The target, a DUF4252 domain-containing protein from Flavobacteriaceae: MMKLKGLLLVLFVCALNAKAQDYFPKSDVFDGKYYSLNKMGNPGQEVKEVFLAAGSPGTTKMMTLSLTEGGMPAYFVFDEAISKKVKKAVFRNRMSMVFMYDKNSLVMVREKKERNQAEGETLVDFFSKDKAKVAAMTKEKAMEYATQYAGEF

The starting design, an 88-residue minibinder: MDSYVSADPEIIEFVFEKLKKILKKHFGYDKDAEKKLKKAKKKAIKKAKKKLKKGEDFVTEEDFEDVLEDAGFSPKDVKKLMKIHKKQ

Folding the sequences together gives this model.
């Protein structure tokens, strides 16, 4: 009787731990206004806002990045396998990888590749709901953060 | 920050689900318009695959406008759809 109750408790704890591995962000926490490092580029430039949202209107989990000044939204697919490896949400498309930095912040790495070029240009950006974190971030630090995951492709 | 959408078929399908919602909300339900939108989606996926063969990884706003017009939407309706889409 006591051995069975102990076994059931262990199985219950293991099941709870397995459920804690879902890294796709919840929209009520994730969605909203973010500030962009690249919008702070040169001294004296005003910080610009972008809107990020996470959702799965179909079967595919997505992140959307929308600009306040027009243009098509950027779309990124949630990568569950890589997210489990790095223990944080990772989104990607053919041009970009996006890594959660903390609860309210992300790093994005983009490659531009032209036909007839040996290697594309690599660009980095940082987004945060916290304007002060964006002001304190540098492209060097953001790139360093992203580079630690380069082998997980 | 350019008006580019990754040429992933999953992403293109998602864009057209958003356009379908815009169509229903701002143009009213129209069975003919849904048929046109499904046709435009097929054209967009085909165009995306063609671009990938050329080594291009993206679909532009103009590409979406072209497939919508080719599927039978008026230029006025295409402009309205894309304008509302960009505001979301």
């Amino acid at each position: 009787m006591m051995k069975l109750k102990g076994l059931l408790l262990v199985l219950f704890v293991c099941a709870l731990n397995a459920k804690a591995q879902d890294y796709f962000p919840k929209s009520d926490v994730f969605d909203g206004k973010y500030y962009s490092l690249n919008k702070m580029g040169n001294p004296g430039q005003e910080v610009k806002e972008v809107f990020l949202a996470a959702g799965s209107p179909g079967t595919t989990k997505m992140m959307t990045l929308s600009l306040t000044e027009g243009g098509m939204p950027a779309y990124f697919v949630f990568d569950e396998a890589i997210s489990k490896k790095v223990k944080k949400a990772v989104f990607r498309n053919r041009m970009s990888m996006v890594f959660m930095y903390d609860k309210n912040s992300l790093v994005m790495v983009r490659e531009k590749k032209e036909r007839n070029q040996a290697e594309g240009e690599t660009l980095v950006d940082f987004f945060s709901k916290d304007k002060a974190k964006v002001a304190a971030m540098t492209k060097e630090k953001a790139m360093e953060y992203a580079t630690q995951y380069a082998g997980e492709f | 920050m350019d008006s580019y959408v990754s040429a992933d078929p999953e992403i293109i399908e998602f864009v057209f689900e958003k356009l379908k919602k815009i169509l229903k909300k701002h143009f009213g339900y129209d069975k003919d318009a849904e048929k046109k939108l499904k046709k435009a989606k097929k054209k967009a996926i085909k165009k995306a695959k063609k671009k990938l063969k050329k080594g291009e990884d993206f679909v532009t706003e103009e590409d979406f406008e072209d497939v919508l017009e080719d599927a039978g939407f008026s230029p006025k309706d295409v402009k309205k759809l894309m304008k509302i889409h960009k505001k979301q």

The site combined target strands, bearing M62, Y75, V77 and N93, with loops bearing P57, M72, R94 and M95. Helix 1 of the binder lay against target P57, M62, Y75 and V77, while helices 3 and 4 met target M72. Binder loops and helix 2 reached target R94. All structures and effects described here come from a structure prediction model and may not reflect real binding.

The first candidate, Y4->M + F58->N, changed two binder loop residues: Y4 grazed target P73, and F58 rested on target M95. It was expected to reduce affinity. M4 kept the faint contact, but N58 had no steady partner, although binder D57 now reached M95. Losing an aromatic ring against methionine may have been the cost, but neither replacement was tested alone. The starting design remained the best so far.

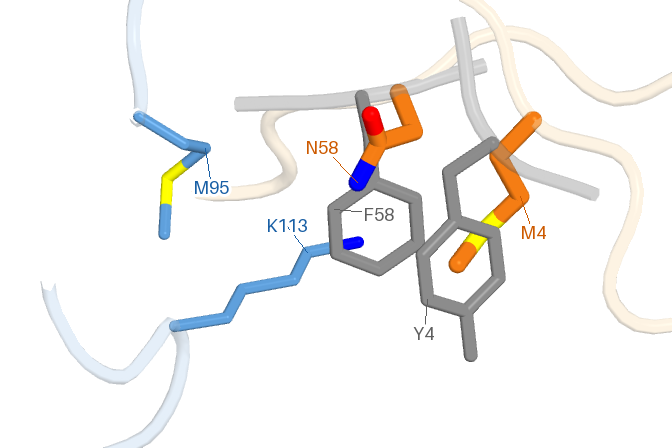
Y4->M + F58->N near target M95 and K113, with old side chains gray, new ones orange and target residues blue. Only one of the repeated predictions is pictured each time, with dashes for its possible hydrogen bonds; the text goes by what most predictions agree on, which may be fewer bonds.

In K21->E + F27->M, both positions lay in binder helix 1, where K21 brushed target P57 and F27 made no steady target contact. The pair was expected to enhance affinity and was carried forward. E21 settled against P57, M27 stayed out of the interface, and binder Y4 gained contact with target M95. A closer fit at the proline may have helped, though an indirect effect of M27 was also possible.

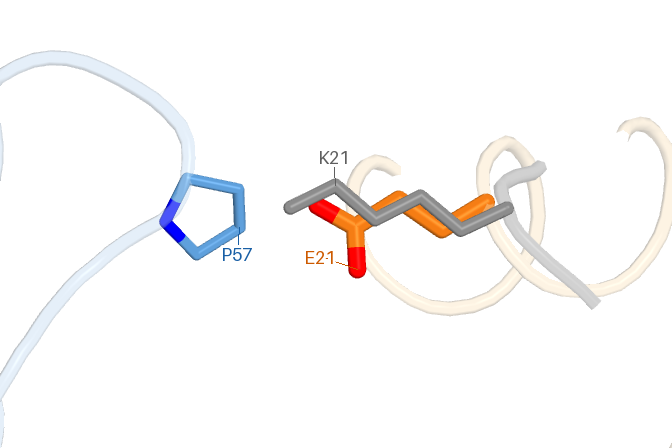
K21->E beside target P57.

D8->W replaced a binder loop aspartate that lay against target R94 and hydrogen-bonded to its backbone. A large reduction in affinity was expected, and the model could not place the binder with confidence. A small carboxylate can accept a hydrogen bond from a backbone amide at close quarters, which a bulky indole cannot do.

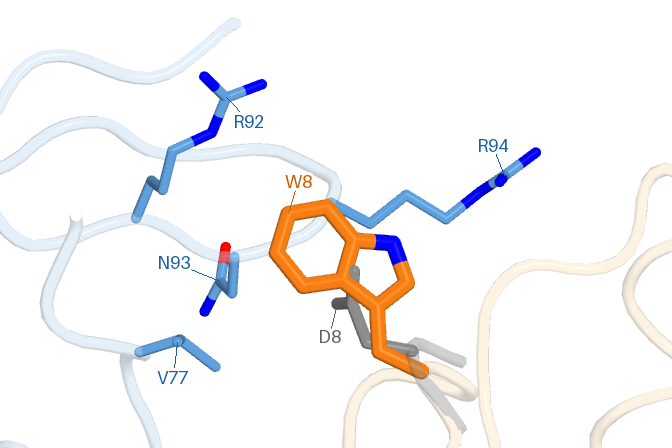
D8->W with target V77, R92, N93 and R94.

Next came M1->A + V15->M. Binder M1 lay on target L65 and A74, and V15, in helix 1, on target Y75. Affinity was expected to fall sharply. A1 only skimmed target L67, M15 reached target M72 as well as Y75, and binder F58 lost target M95. Either the lost nonpolar contact at the terminus or crowding by the longer residue 15 could have been responsible.

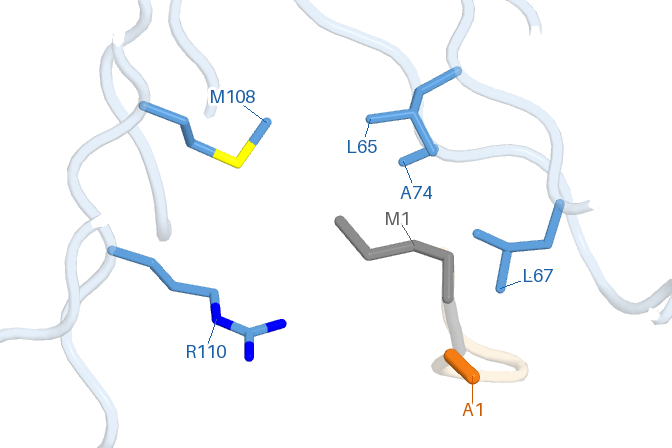
M1->A with target L65, L67, A74, M108 and R110.

A48->F altered a position in binder helix 2 with no steady target contact. This candidate was expected to reduce affinity greatly. F48 made no steady contact either. Elsewhere, binder V5 gained target M72 and binder D8 gained target N93, while binder Y4 lost target M95. These shifts did not explain the result; the large ring may have disturbed the binder's own packing.

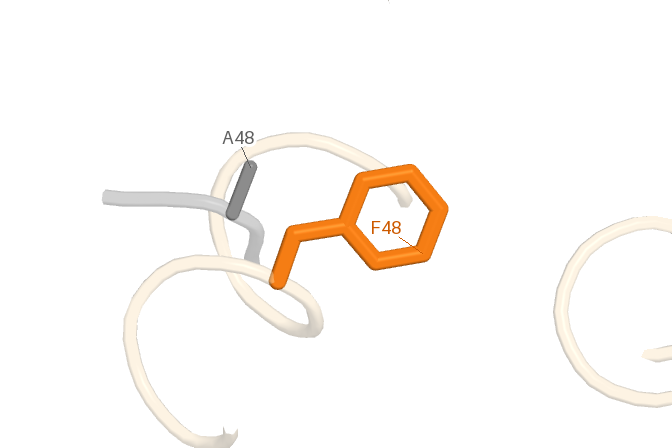
A48->F, with no target residue near enough to be drawn.

The candidate D2->Y + D57->H replaced two binder loop aspartates. D2 scarcely reached target M72, whereas D57 lay against target R94 and formed a salt bridge with it. The expected effect was a large loss of affinity, and no reliable binding arrangement emerged. Mostly neutral histidine is a poor substitute in an ion pair with arginine, though the tyrosine may also have contributed.

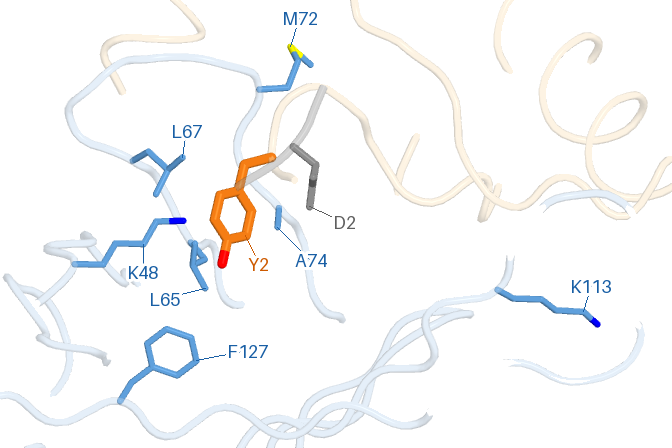
D2->Y with target K48, L65, L67, M72, A74, K113 and F127.

E17->D + L52->I combined two conservative replacements. E17, in binder helix 1, grazed target P57, and L52, in helix 2, rested on target R94. Together they were expected to enhance affinity, giving a new best design so far. Both kept the same partners, and binder D8 added contact with target N93. A subtle improvement in seating around N93 and R94 was plausible, but neither replacement could be credited separately.

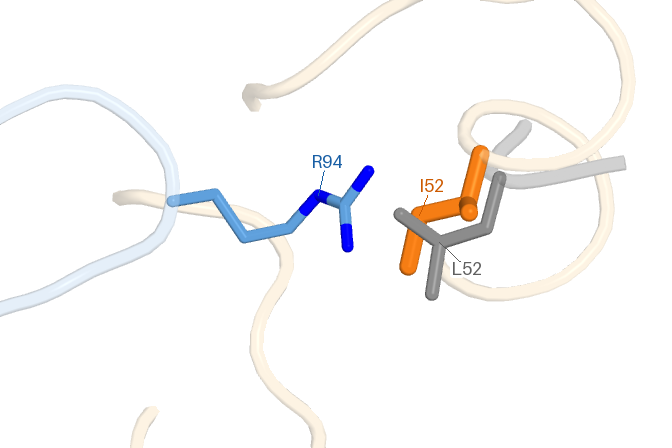
L52->I beside target R94.

In S3->E + M82->R, binder loop residue S3 by now only brushed target G71 and M72, while M82, in helix 4, lay against M72. The model pointed to greatly reduced affinity and found no dependable placement for the binder. Both replacements brought charge toward a nonpolar methionine, where giving up water would probably be costly.

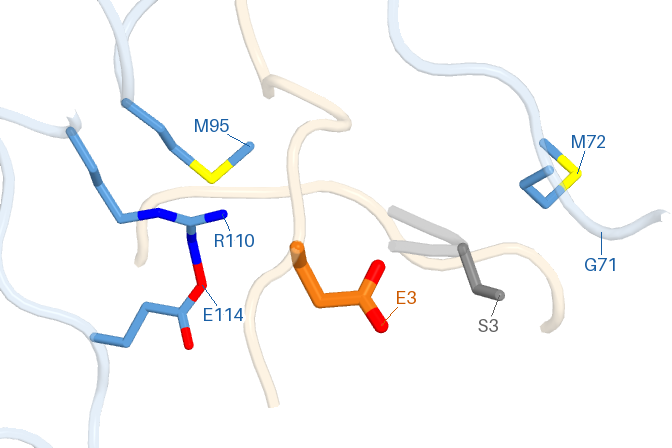
S3->E, laid onto the earlier design's pose, with target G71, M72, M95, R110 and E114.

H85->L changed a residue in binder helix 4 that contacted target M72 and Y75 and hydrogen-bonded to the tyrosine. The replacement was expected to enhance affinity, and it was kept. L85 touched target M72, P73 and Y75 only lightly, without the hydrogen bond. Binder E10 gained target M62, while binder I11 lost target N93. The bond was evidently dispensable in the model. Leucine may have suited the largely nonpolar surroundings, or favored the helix and let the binder settle differently.

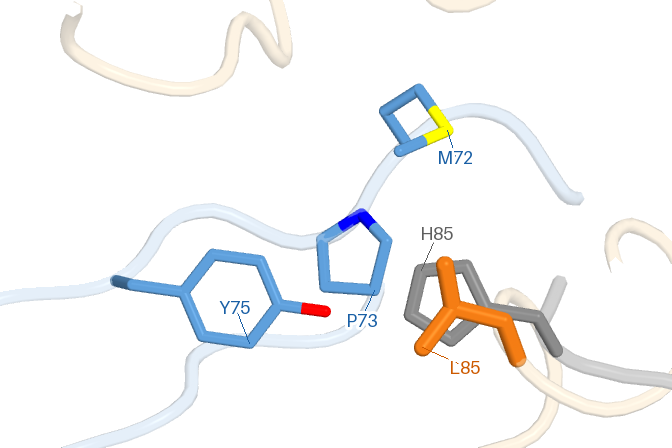
H85->L with target M72, P73 and Y75.

D8->N + I11->L involved binder D8, which now touched target N93 as well as holding R94, and I11, which lay in helix 1 against target M62, Y75 and V77. A steep drop in affinity was expected, and the binder's position became uncertain. Asparagine keeps the shape of aspartate without its charge, and leucine keeps the volume of isoleucine with different branching. Either difference might have mattered in a close fit.

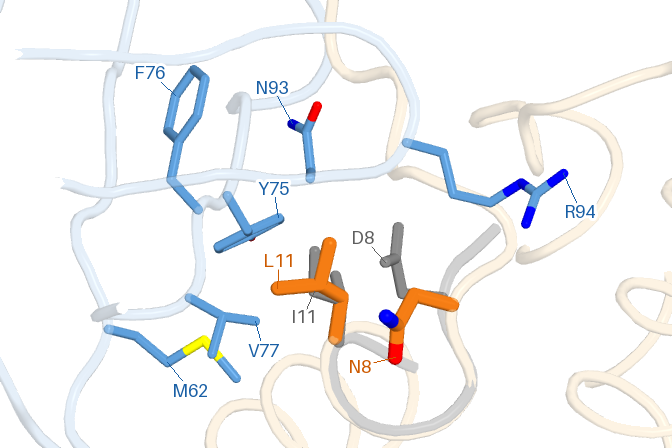
D8->N + I11->L, laid onto the earlier design's pose, with target M62, Y75, F76, V77, N93 and R94.

With D8->Y, the binder aspartate against target N93 and R94 was replaced on its own. This was expected to reduce affinity severely, and again no trustworthy complex was obtained. Tyrosine can form hydrogen bonds, but its uncharged hydroxyl sits at the end of a long ring, probably unable to reproduce the short reach of the carboxylate to the target backbone.

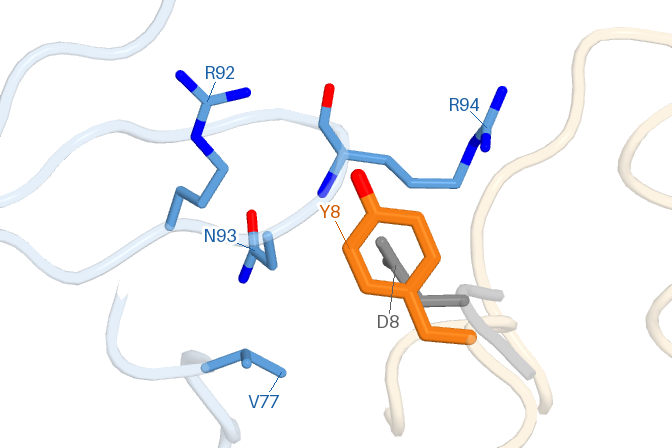
D8->Y with target V77, R92, N93 and R94.

The pair I52->E + E61->M changed binder I52, which rested on target R94, and E61, in helix 3, which rested on target M72. Much lower affinity was expected. Both new residues kept those partners, but E52 formed no salt bridge with the arginine. In binder helix 1, I11 regained target N93, while E10 lost target M62 and F14 lost target S56 and T60. Pairings that looked chemically apt thus seemed to shift the binder at some cost elsewhere.

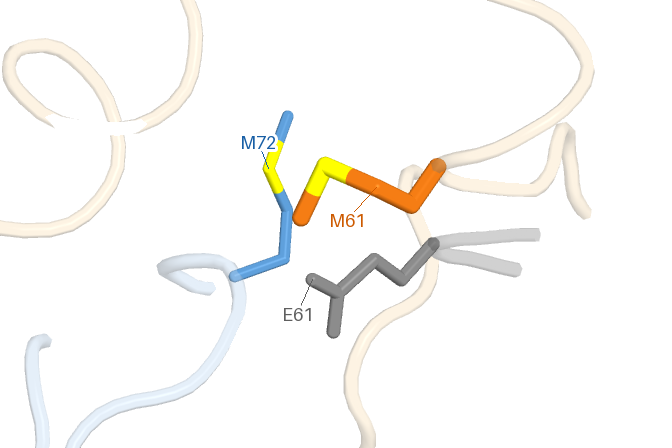
E61->M beside target M72.

E10->F replaced a glutamate in binder helix 1 that lay on target M62 and V77. It was expected to reduce affinity. F10 left both partners and merely grazed target T60. Binder D8 lost target N93 and its hydrogen bond to R94, and binder F14 lost target S56. The rigid ring apparently could not lie where the flexible glutamate had, and unsettled the neighboring loop.

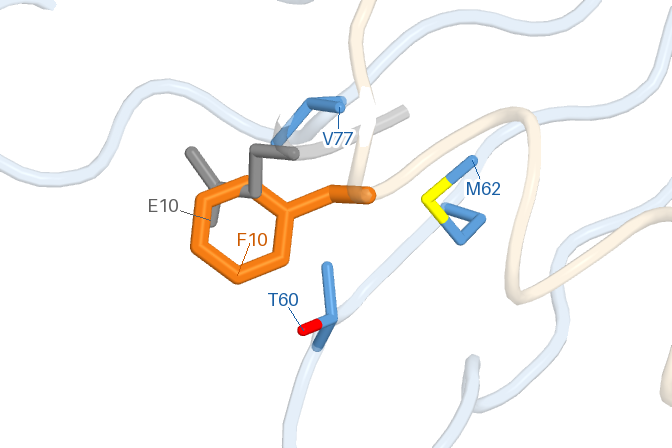
E10->F with target T60, M62 and V77.

E10->Y + I52->V altered the same glutamate on target M62 and V77, along with the binder isoleucine on target R94. Here the expected reduction in affinity was large. Y10 made only faint contact with target T60 and V77, and V52 stayed on R94, but binder D8 lost its hold on both N93 and R94. Both aromatic residues tried at position 10 therefore coincided with loss of the D8 hydrogen bond, although the smaller valine may have added to the damage.

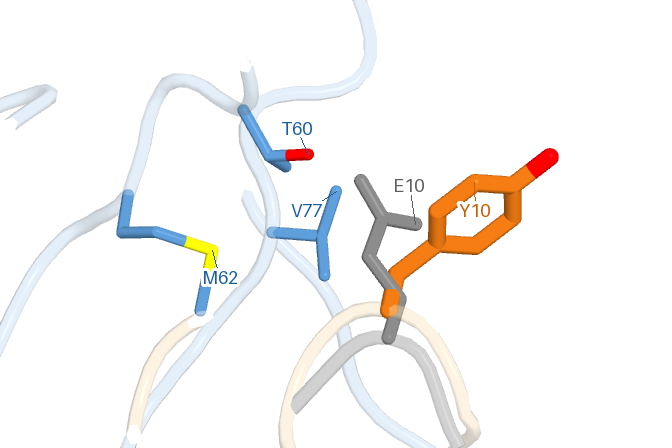
E10->Y with target T60, M62 and V77.

In D57->E + E61->Q, binder D57 had salt bridges to both target R94 and K113, and binder E61 lay on target M72. Reduced affinity was expected. E57 touched target R94, M95 and K113 but kept only the bridge to R94, while Q61 stayed on M72. Binder E10 lost target M62, and binder F14 lost target S56 and T60. The longer acid may have been poorly placed to serve both basic residues, though the glutamine's share was unknown.

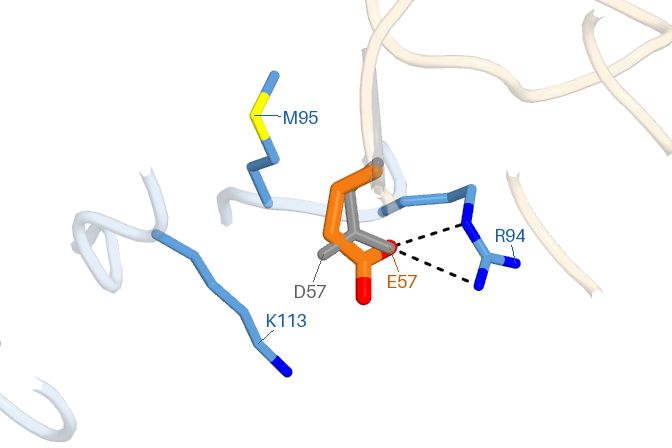
D57->E with target R94, M95 and K113.

D8->S put a smaller polar residue in place of the binder aspartate that touched target N93 and hydrogen-bonded to the backbone of R94. This candidate was expected to lower affinity greatly. S8 barely reached R94 and made no such bond. Bulk alone could therefore not explain the earlier results at this position, which seemed to need both the reach and the charge of aspartate.

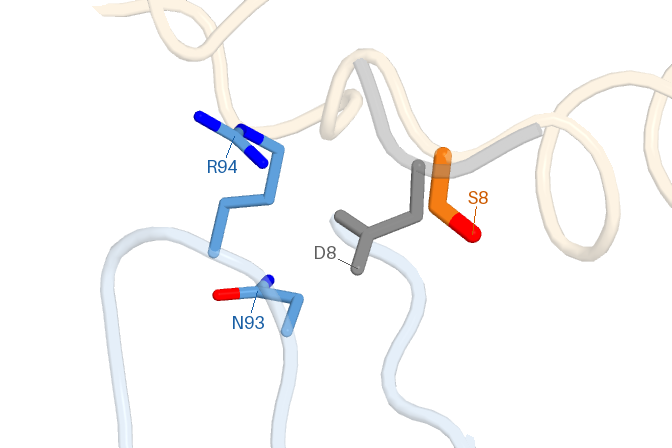
D8->S with target N93 and R94.

M1->E + D57->L changed binder M1, then in light contact with target K48, L65, L67, M108 and R110, and binder D57, the partner of target R94 and K113. Affinity was expected to be far lower, and the model settled on no convincing complex. Leucine could form neither salt bridge, a likely cost, although the charged residue at position 1 may also have interfered.

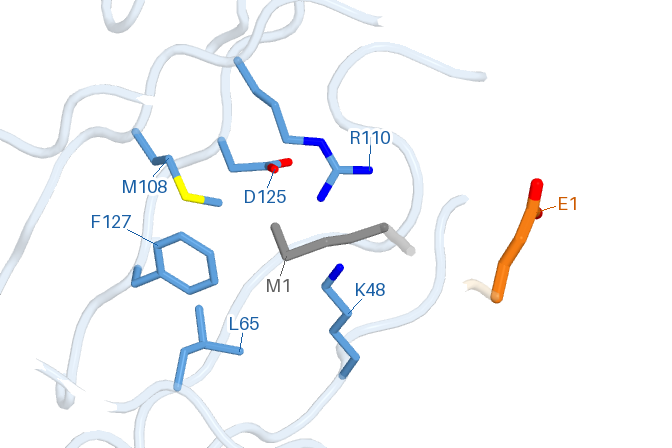
M1->E, laid onto the earlier design's pose, with target K48, L65, M108, R110, D125 and F127.

In I52->M + K86->M, binder I52 lay on target R94, and K86, in helix 4, on target G71 and M72. The two replacements were expected to reduce affinity substantially. Each methionine kept its predecessor's partners, yet binder E10 again lost target M62, and binder F14 lost target S56 and T60. The local contacts offered no explanation, though a shift of helix 1 may have contributed.

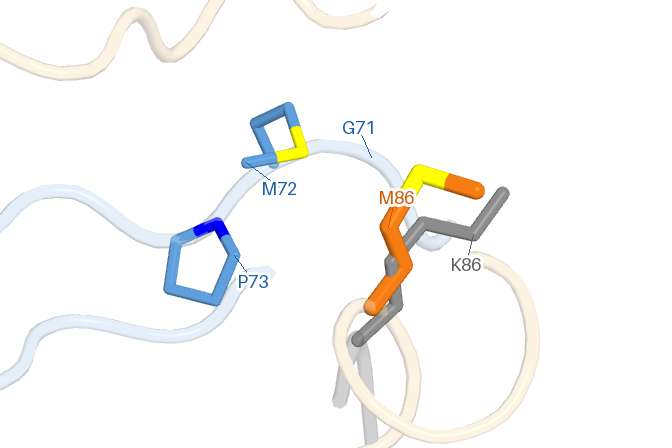
K86->M with target G71, M72 and P73.

The best design overall carried E17->D + K21->E + F27->M + L52->I + H85->L. Its interface was modelled with confidence, and its expected affinity was much greater than that of the starting design.

Its sequence: MDSYVSADPEIIEFVFDKLKEILKKHMGYDKDAEKKLKKAKKKAIKKAKKKIKKGEDFVTEEDFEDVLEDAGFSPKDVKKLMKILKKQ

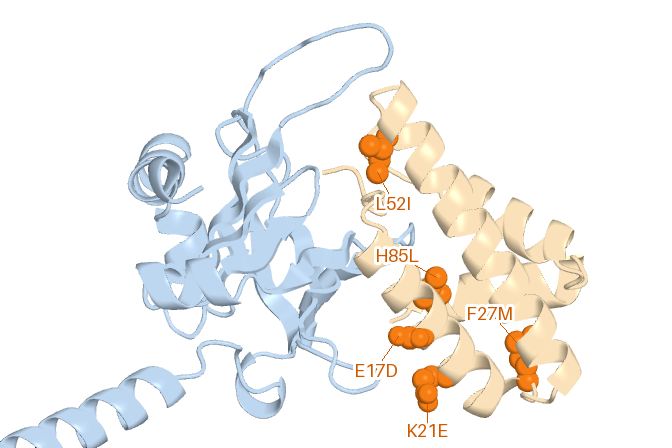
The whole final complex, with the target pale blue, the binder pale orange and side chains that differ from the start as orange spheres.

The predictions favored two short acidic side chains in the binder's loops around target R94: D8 to hydrogen-bond to its backbone, and D57 to pair with its charge and that of target K113. The case for D8 was strongest, since three separate single replacements each greatly reduced expected affinity; D57 was only ever changed alongside another residue. Nearby, the favored design had I52 on target R94 and F58 on target M95. Glutamate, valine and methionine at binder position 52 all fared poorly, though always in pairs.

Along binder helix 1, the favored surface placed nonpolar I11, F14 and V15 over the patch formed by target M62, Y75 and V77, with flexible E10 at one edge and D17 and E21 by target P57. Binder V5, E61, F64, M82 and K86 surrounded target M72, and leucine was preferred to a hydrogen-bonding histidine at binder position 85. The predictions argued against aromatic residues at binder positions 8, 10 and 48 and, less certainly, against removing the charge at 57 or adding charges at 3 and 82 beside target M72.